# Shaping a minibinder against a Phytophthora capsid-like protein

A methionine sits in the middle of this binding site, its flexible, greasy side chain touched by both helices of a 64-residue minibinder. It belongs to the target, a Ty3 transposon capsid-like protein domain-containing protein from Phytophthora.

Target sequence: MLTNAQLRAEIDRLNQAMAERTRAPTNLPKFTGKRGEDVREWLFQIENACRINGIQIEDASARLPGIAGSAMEKPASGWFLHWSSTTRSEEHTWGIFREHVLQHFEASNYQAVLREKLQRLK

Starting binder: SSEREQLREALREIARLAKYHERMSKADLAAARKAGASKGTIDETEDLVKAFGGMYRRAMELLQ

Folding the sequences together gives this model.
């Protein structure tokens, strides 16, 4: 059984190999899909991080869904796994991913934000 | 321990991403072969399939 330090070293090595093979930026903004997270703002920040790293933003990009998916954490990462397994590989493009992400997360977030605003008004 | 569970969750995320990229690379490989892509393109794509598959297997080994 590896120590925590040994596990951290293995994880660091795997993350480095993943980033190298995908050519993905590091330090991407994270998204969990929990109440109060603005999915449109997150998508905008993903695009900005990619632009800063010289990655062009195109709706046809097959690269960007994987980059964005790497920044998704529980429970949004579960949605990404499901989406990726049920969506045809030729449809794994930025435009389609963005549309499906908005369809899934924007509606639930809108209801949560609306409820919070009403509570603050008393 | 809380730290060990955090490390195991990181390994689960790595496994998920590696499997995703392996599947996408396999689809790219099939498309490249059908389109008659160059040997260099096919070799590079095969290397990606192998690399992501290896990352998946390593993460799963560490989770045992």
């Amino acid at each position: 059984m590896l120590t925590n330090a040994q596990l951290r070293a293995e994880i660091d090595r795997l993350n480095q190999a993943m980033a190298e093979r995908t050519r993905a930026p590091t330090n991407l903004p994270k998204f969990t899909g929990k109440r109060g997270e603005d999915v449109r703002e997150w998508l905008f920040q993903i695009e900005n991080a990619c632009r800063i790293n010289g990655i062009q933003i195109e709706d046809a990009s097959a690269r960007l869904p994987g980059i964005a998916g790497s920044a998704m954490e529980k429970p949004a990462s579960g949605w990404f796994l499901h989406w990726s397994s049920t969506t045809r590989s030729e449809e794994h493009t930025w435009g389609i991913f963005r549309e499906h992400v908005l369809q899934h997360f924007e509606a639930s977030n809108y209801q949560a934000v609306l409820r919070e605003k009403l509570q603050r008004l008393k | 321990s809380s730290e060990r569970e955090q490390l195991r969750e990181a390994l689960r995320e790595i496994a998920r991403l590696a499997k995703y990229h392996e599947r996408m690379s396999k689809a790219d490989l099939a498309a490249a072969r059908k389109a008659g892509a160059s040997k260099g393109t096919i070799d590079e794509t095969e290397d990606l399939v192998k690399a992501f598959g290896g990352m998946y297997r390593r993460a799963m080994e560490l989770l045992q």

That methionine is target Met18. The binder's first helix runs alongside the target helix that carries it, then reaches a patch around target Phe80 and His92. The second helix covers the stretch from target Leu7 to Thr22.

All structures and mutation effects here are inferred by computation, not measured. Mutations are always in the binder. Each variant is built on the best design so far and compared with it, and only improvements are carried forward.

## Along the target's first helix

Does binding survive Leu11→Phe, Ala18→Lys and Ala51→Leu intact?

Result: No, predicted binding weakens sharply. Originally, Leu11 rests on target Ile11, Ala18 grazes target Met18 and Ala51 meets target Arg21. The variant cannot be placed reliably, so crowding by the larger side chains is only a guess.

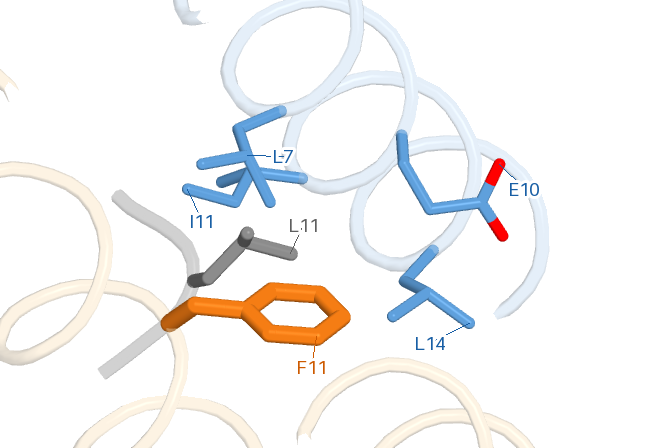
Leu11→Phe near target Leu7, Glu10, Ile11 and Leu14, with the old side chain gray, the new one orange and target residues blue. The close-ups each come from a single predicted structure, whose polar contacts are dashed; some don't hold up in repeat predictions, and the text doesn't count them.

Would you expect Leu7→His, Leu17→Gln and Gly40→Ala to loosen the binder's hold?

Result: No, the modelled hold is essentially unchanged. His7 keeps leucine's partners, while Gln17 stays on target Met18 but leaves target Ser70. Position 40 makes no lasting contact either way.

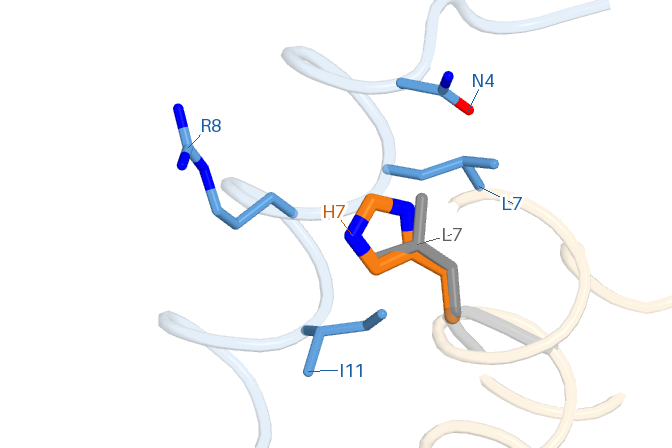
Leu7→His beside target Asn4, Leu7, Arg8 and Ile11, with the old binder overlaid on the new pose.

Suppose Glu3→Asp and Phe52→Trp were present. Would this be a poorer binder?

Result: No, it is predicted to be about as good. The shorter Asp3 loses the salt bridge to target Arg8 and the hydrogen bond to target Asn4. Trp52 keeps target Met18 and Arg21 but leaves Thr22, while binder Ile14 picks up target Met18, perhaps offsetting the losses.

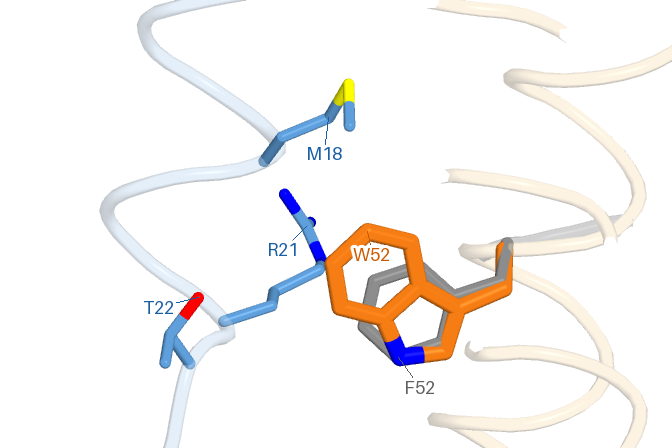
Phe52→Trp beside target Met18, Arg21 and Thr22, with the old binder overlaid on the new pose.

Does binding survive Leu7→Phe, Ala27→Ile and Thr45→Ile intact?

Result: Yes, predicted binding holds. Phe7 meets the same residues as leucine, suggesting room for a ring. Ile27, like alanine, only brushes target Ser89, and position 45 stays out of the interface.

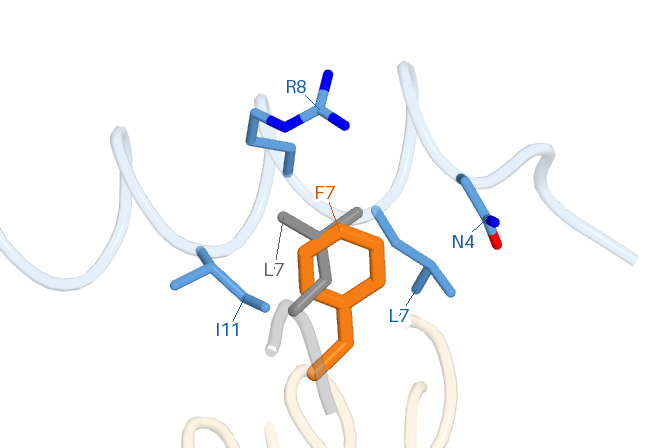
Leu7→Phe beside target Asn4, Leu7, Arg8 and Ile11.

## From target Ser70 to the amino terminus

Would you expect Glu13→Arg and Met24→Gln to loosen the hold?

Result: No, the computed hold is much the same. Position 13 trades a hydrogen bond to target Ser77 for one to the backbone of target Ser70. Gln24 only skims target Ser89 and His92, where methionine packs.

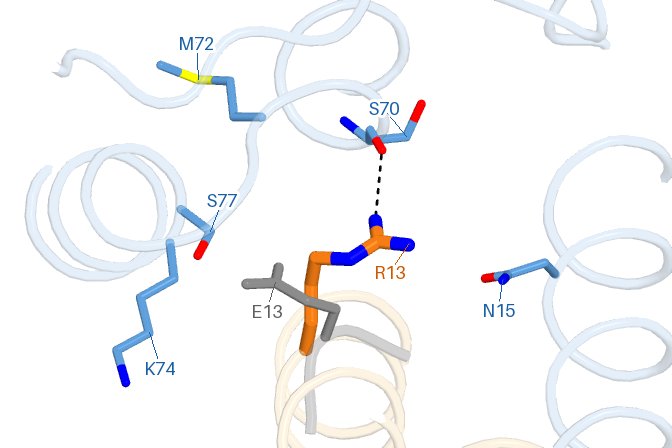
Glu13→Arg near target Ser70, Met72, Lys74 and Ser77.

Suppose Glu13→Phe, Leu17→Gln and Ala51→Phe were present. Would binding be poorer?

Result: No, it is predicted to be similar, though the binder shifts. Phe13 gives up the bond to target Ser77, and Gln17 leaves target Ser70. Phe51 extends beyond target Arg21 to Ala17 and Met18, added packing that may compensate.

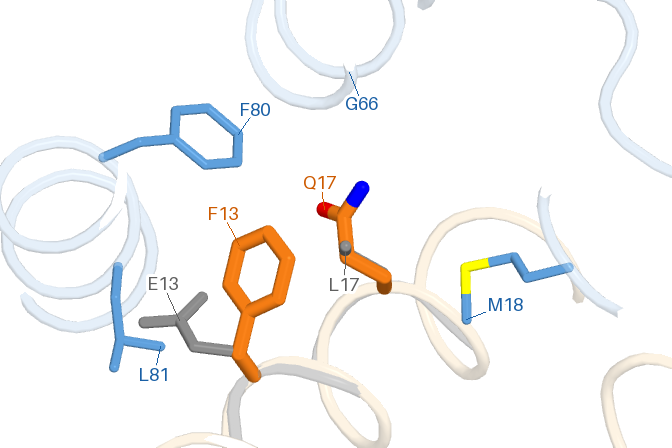
Leu17→Gln and Glu13→Phe near target Met18, Gly66, Phe80 and Leu81, with the old binder overlaid on the new pose.

Does binding survive Arg4→Asp and Arg16→Phe intact?

Result: Yes, as modelled. Asp4 loses arginine's hydrogen bonds to target Leu2 and Asn4, while Phe16 keeps target Leu81 and adds Phe80. Binder Arg23 and Met24 also lose contacts, so gains and losses may cancel.

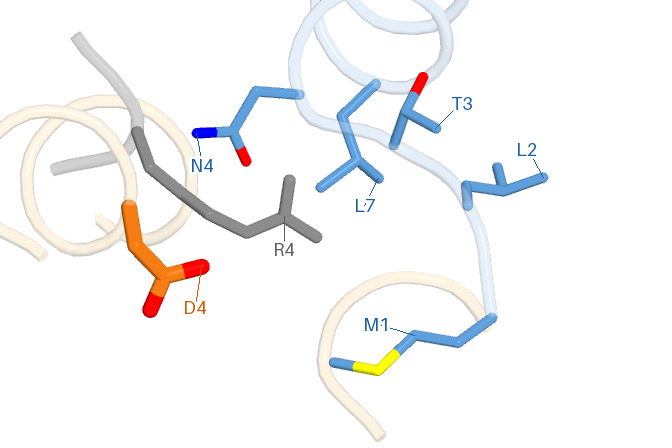
Arg4→Asp near target Met1, Leu2, Asn4 and Leu7.

## Around target Leu14

Would you expect Ile14→Phe and Arg58→Tyr to loosen the hold?

Result: No, the predicted hold is about the same. Phe14 exchanges target Ile11 for Met18, another hydrophobic partner. Tyr58 replaces the salt bridge to target Glu10 with a hydrogen bond and still leans on target Leu14.

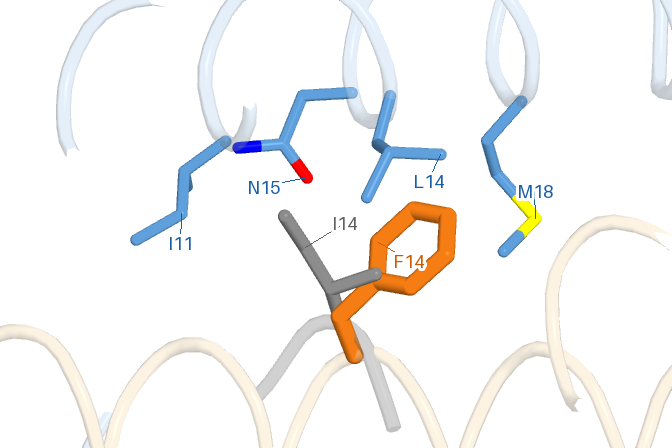
Ile14→Phe beside target Ile11, Leu14, Asn15 and Met18.

Suppose Leu11→Asp and Met55→Gln were present. Would this be a poorer binder?

Result: Yes, a far poorer one in the prediction, with no dependable placement. Beforehand, Leu11 covers target Ile11, and Met55 spans target Leu14, Ala17, Met18 and Arg21. Polar groups would shed water for little return on this largely greasy surface, though neither mutation is tested alone. The starting binder remains the best design so far.

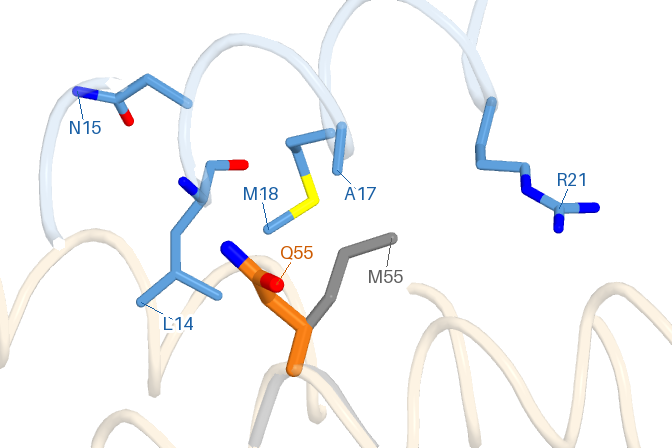
Met55→Gln near target Leu14, Ala17, Met18 and Arg21, with the variant overlaid on the earlier pose.

## Between target Met18, Phe80 and Ser89

Does binding survive Glu13→Arg, Arg16→Phe and Met24→Arg intact?

Result: Yes, and predicted binding improves, so all three are kept. Arg13 leaves target Ser77 to hydrogen-bond with the backbone of target Ser70 and Met72. Phe16 adds target Phe80 to Leu81, and position 24 moves from target Ser89 and His92 to Ala62. Arg13 and Phe16 each appear in earlier neutral variants, so the gain may reflect their pairing, Arg24, or the absence of their earlier companions.

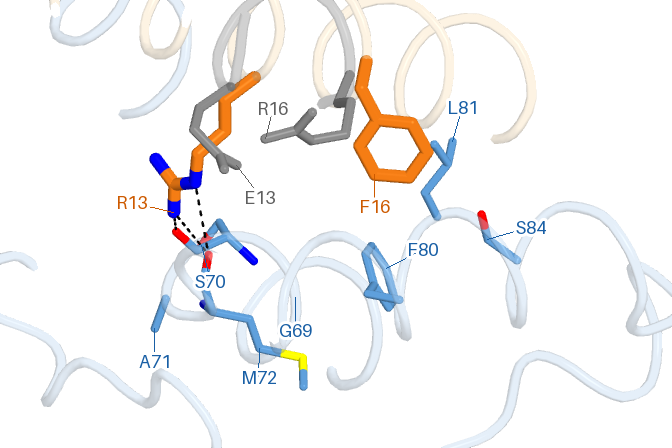
Glu13→Arg and Arg16→Phe beside target Ser70, Met72, Phe80 and Leu81.

Would you expect Ser2→Thr and His21→Phe to loosen the hold?

Result: No, the modelled hold tightens, and both carry forward. Phe21 meets target Met18, Thr22 and Gly66 as histidine does, but a nonpolar ring plausibly suits burial there better. Binder Tyr20 and Arg24 gain hydrogen bonds to target His92 and Ser89, respectively. Position 2 has no steady contact, though its contribution cannot be excluded.

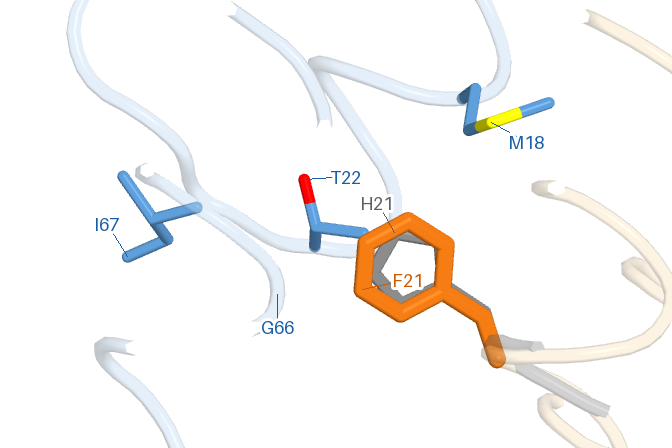
His21→Phe beside target Met18, Thr22, Gly66 and Ile67.

Suppose Tyr20→His and Phe21→Thr were present. Would binding be poorer?

Result: Yes, it is predicted to be much poorer. Tyr20 lies against target Gly66, Phe80, Ser84 and His92, and Phe21 against target Met18, Thr22 and Gly66. Neither smaller replacement keeps a steady contact, and the binder shifts, suggesting that the two large rings together anchor it.

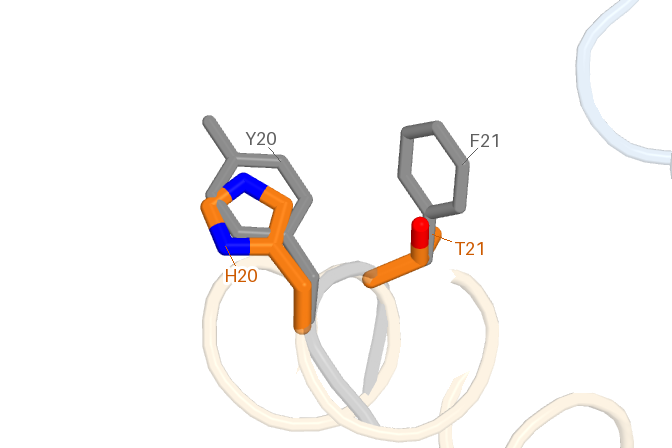
Tyr20→His and Phe21→Thr, with the old binder overlaid on the new pose and no target residue near enough to draw.

Does binding survive Ala18→Val and Ala27→Lys intact?

Result: Yes, and computed binding improves, so both join the best design so far. Each alanine hardly reaches the target. Val18 now presses on target Met18, and the long Lys27 hydrogen-bonds to target Ser89. Either added reach, or both, could explain the gain.

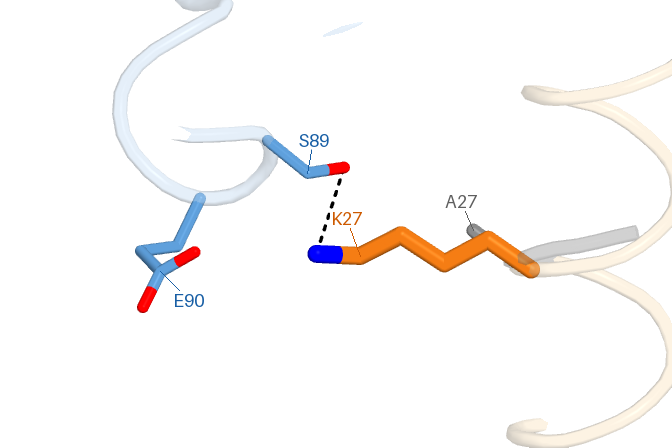
Ala27→Lys beside target Ser89 and Glu90.

## The central helix and its flanking patches

Would you expect Ile14→Tyr, Leu48→Met and Ala51→Glu to loosen the hold?

Result: Yes, the predicted hold loosens. Met48 stays on target Arg21, and Glu51 adds a salt bridge to it. Tyr14 swaps target Ile11 for Met18 and bonds to the backbone of target Leu14, a residue binder Met55 no longer touches. The neutral Phe14 variant shows similar repacking, so the cost may lie in burying the new hydroxyl or carboxylate. The contacts alone do not settle it.

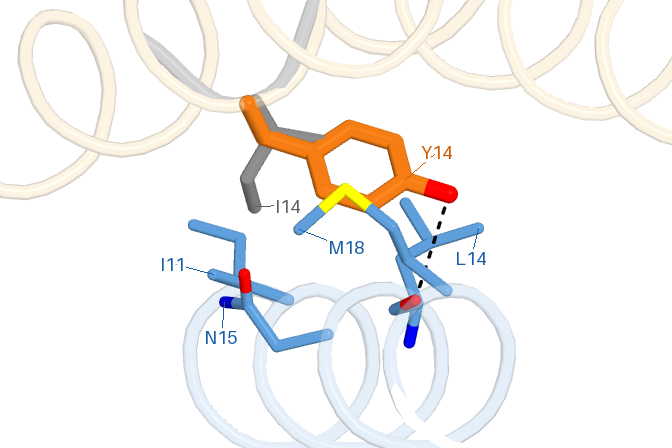
Ile14→Tyr beside target Ile11, Leu14, Asn15 and Met18.

Suppose Arg4→Glu and Phe16→Trp were present. Would this be a poorer binder?

Result: No, it is expected to be about as good. Glu4 drops the hydrogen bonds to target Leu2 and Asn4, which again look dispensable. Trp16 preserves the packing against target Phe80 and Leu81 and also reaches target Ser84.

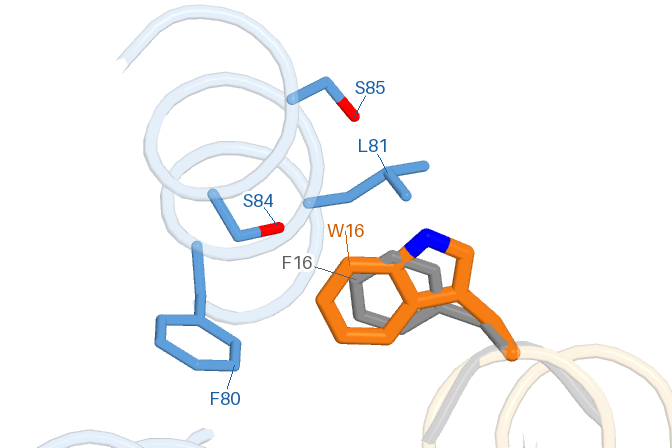
Phe16→Trp beside target Phe80, Leu81, Ser84 and Ser85.

Does binding survive Leu7→Ala, Arg13→His and Phe16→Arg intact?

Result: No, predicted binding weakens. The small Ala7 retains target Leu7 but loses target Asn4, Arg8 and Ile11. His13 lacks arginine's hydrogen bonds to the target backbone, and Arg16 leaves target Phe80. Any of these losses could contribute.

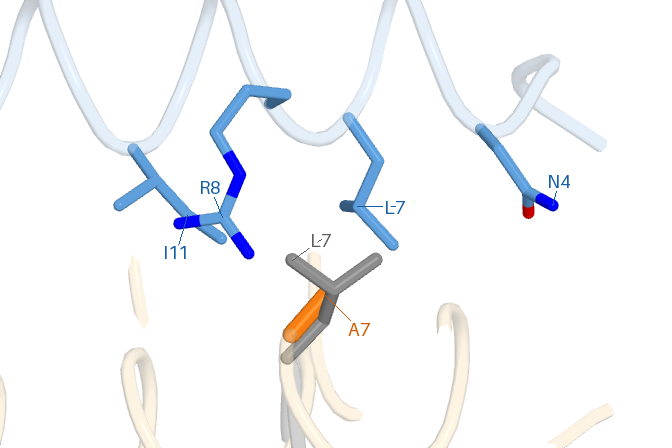
Leu7→Ala near target Asn4, Leu7, Arg8 and Ile11.

Would you expect Val18→Thr and Arg58→Tyr to loosen the hold?

Result: No, the modelled hold hardly changes. Thr18 only grazes target Met18, hinting that valine's closer fit is not essential. Tyr58 again turns the salt bridge with target Glu10 into a hydrogen bond while staying on target Leu14.

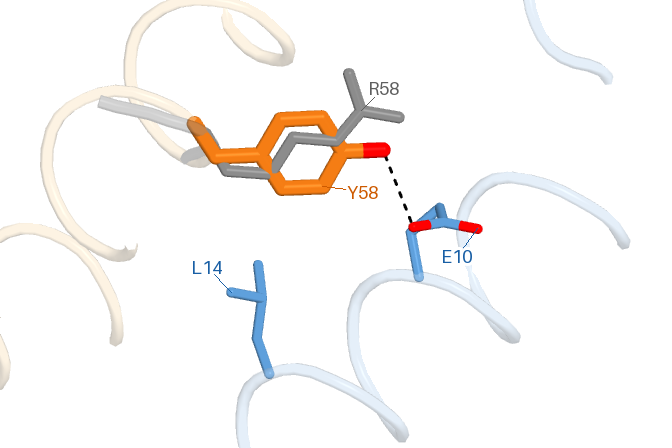
Arg58→Tyr beside target Glu10 and Leu14.

Suppose Phe16→Ile and Lys27→Gln were present. Would binding be poorer?

Result: Yes, far poorer, as predicted. Ile16 keeps target Leu81 but loses Phe80, and Gln27 touches target Ser89 without lysine's hydrogen bond. Binder Tyr20 also loses its bond to target His92, and binder Arg13 comes near the like-charged target Lys30. The damage may therefore spread beyond the mutated pair.

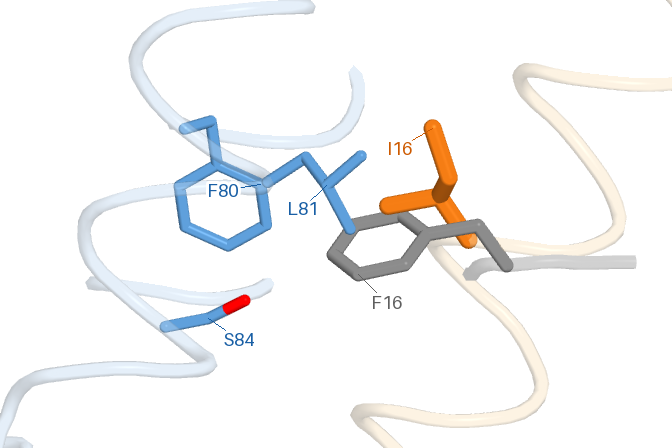
Phe16→Ile near target Phe80, Leu81 and Ser84.

## The whole interface

The best design overall carries Ser2→Thr, Glu13→Arg, Arg16→Phe, Ala18→Val, His21→Phe, Met24→Arg and Ala27→Lys. Its interface is confidently modelled, and it is predicted to bind far better than the starting binder.

Final binder: STEREQLREALRRIAFLVKYFERRSKKDLAAARKAGASKGTIDETEDLVKAFGGMYRRAMELLQ

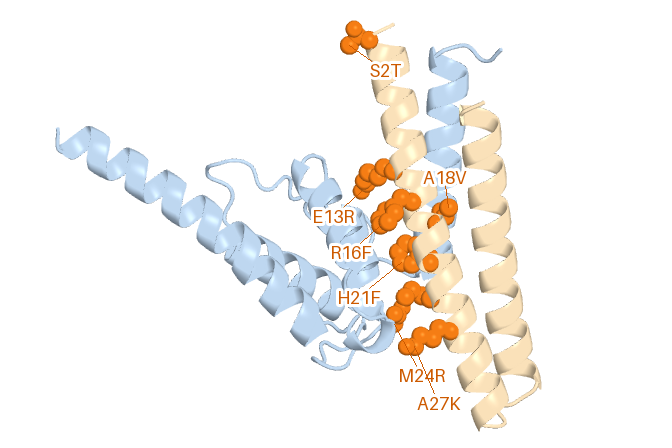
The final complex, with the target pale blue, the binder pale orange and side chains that differ from the start as orange spheres.

What does this target want? Along its first helix, the predictions favor a hydrophobic strip of binder Leu7, Leu11, Ile14, Val18, Phe52 and Met55. Phenylalanine is tolerated at 7 and 14, but both variants that replace Leu11 fare very badly.

Between target Met18 and Phe80, they favor aromatic binder residues: Phe or Trp at 16, Tyr at 20 and Phe at 21. Long hydrogen-bond donors flank these, with Arg13 reaching the target backbone and Lys27 reaching target Ser89. The charged contacts of binder positions 3, 4 and 58 appear negotiable.

The predictions discourage shrinking the rings at 20 and 21, making 11 and 55 polar, or removing the ring at 16 while weakening nearby hydrogen bonds. Because every variant combines mutations, these preferences are firmer for groups of positions than for any single one.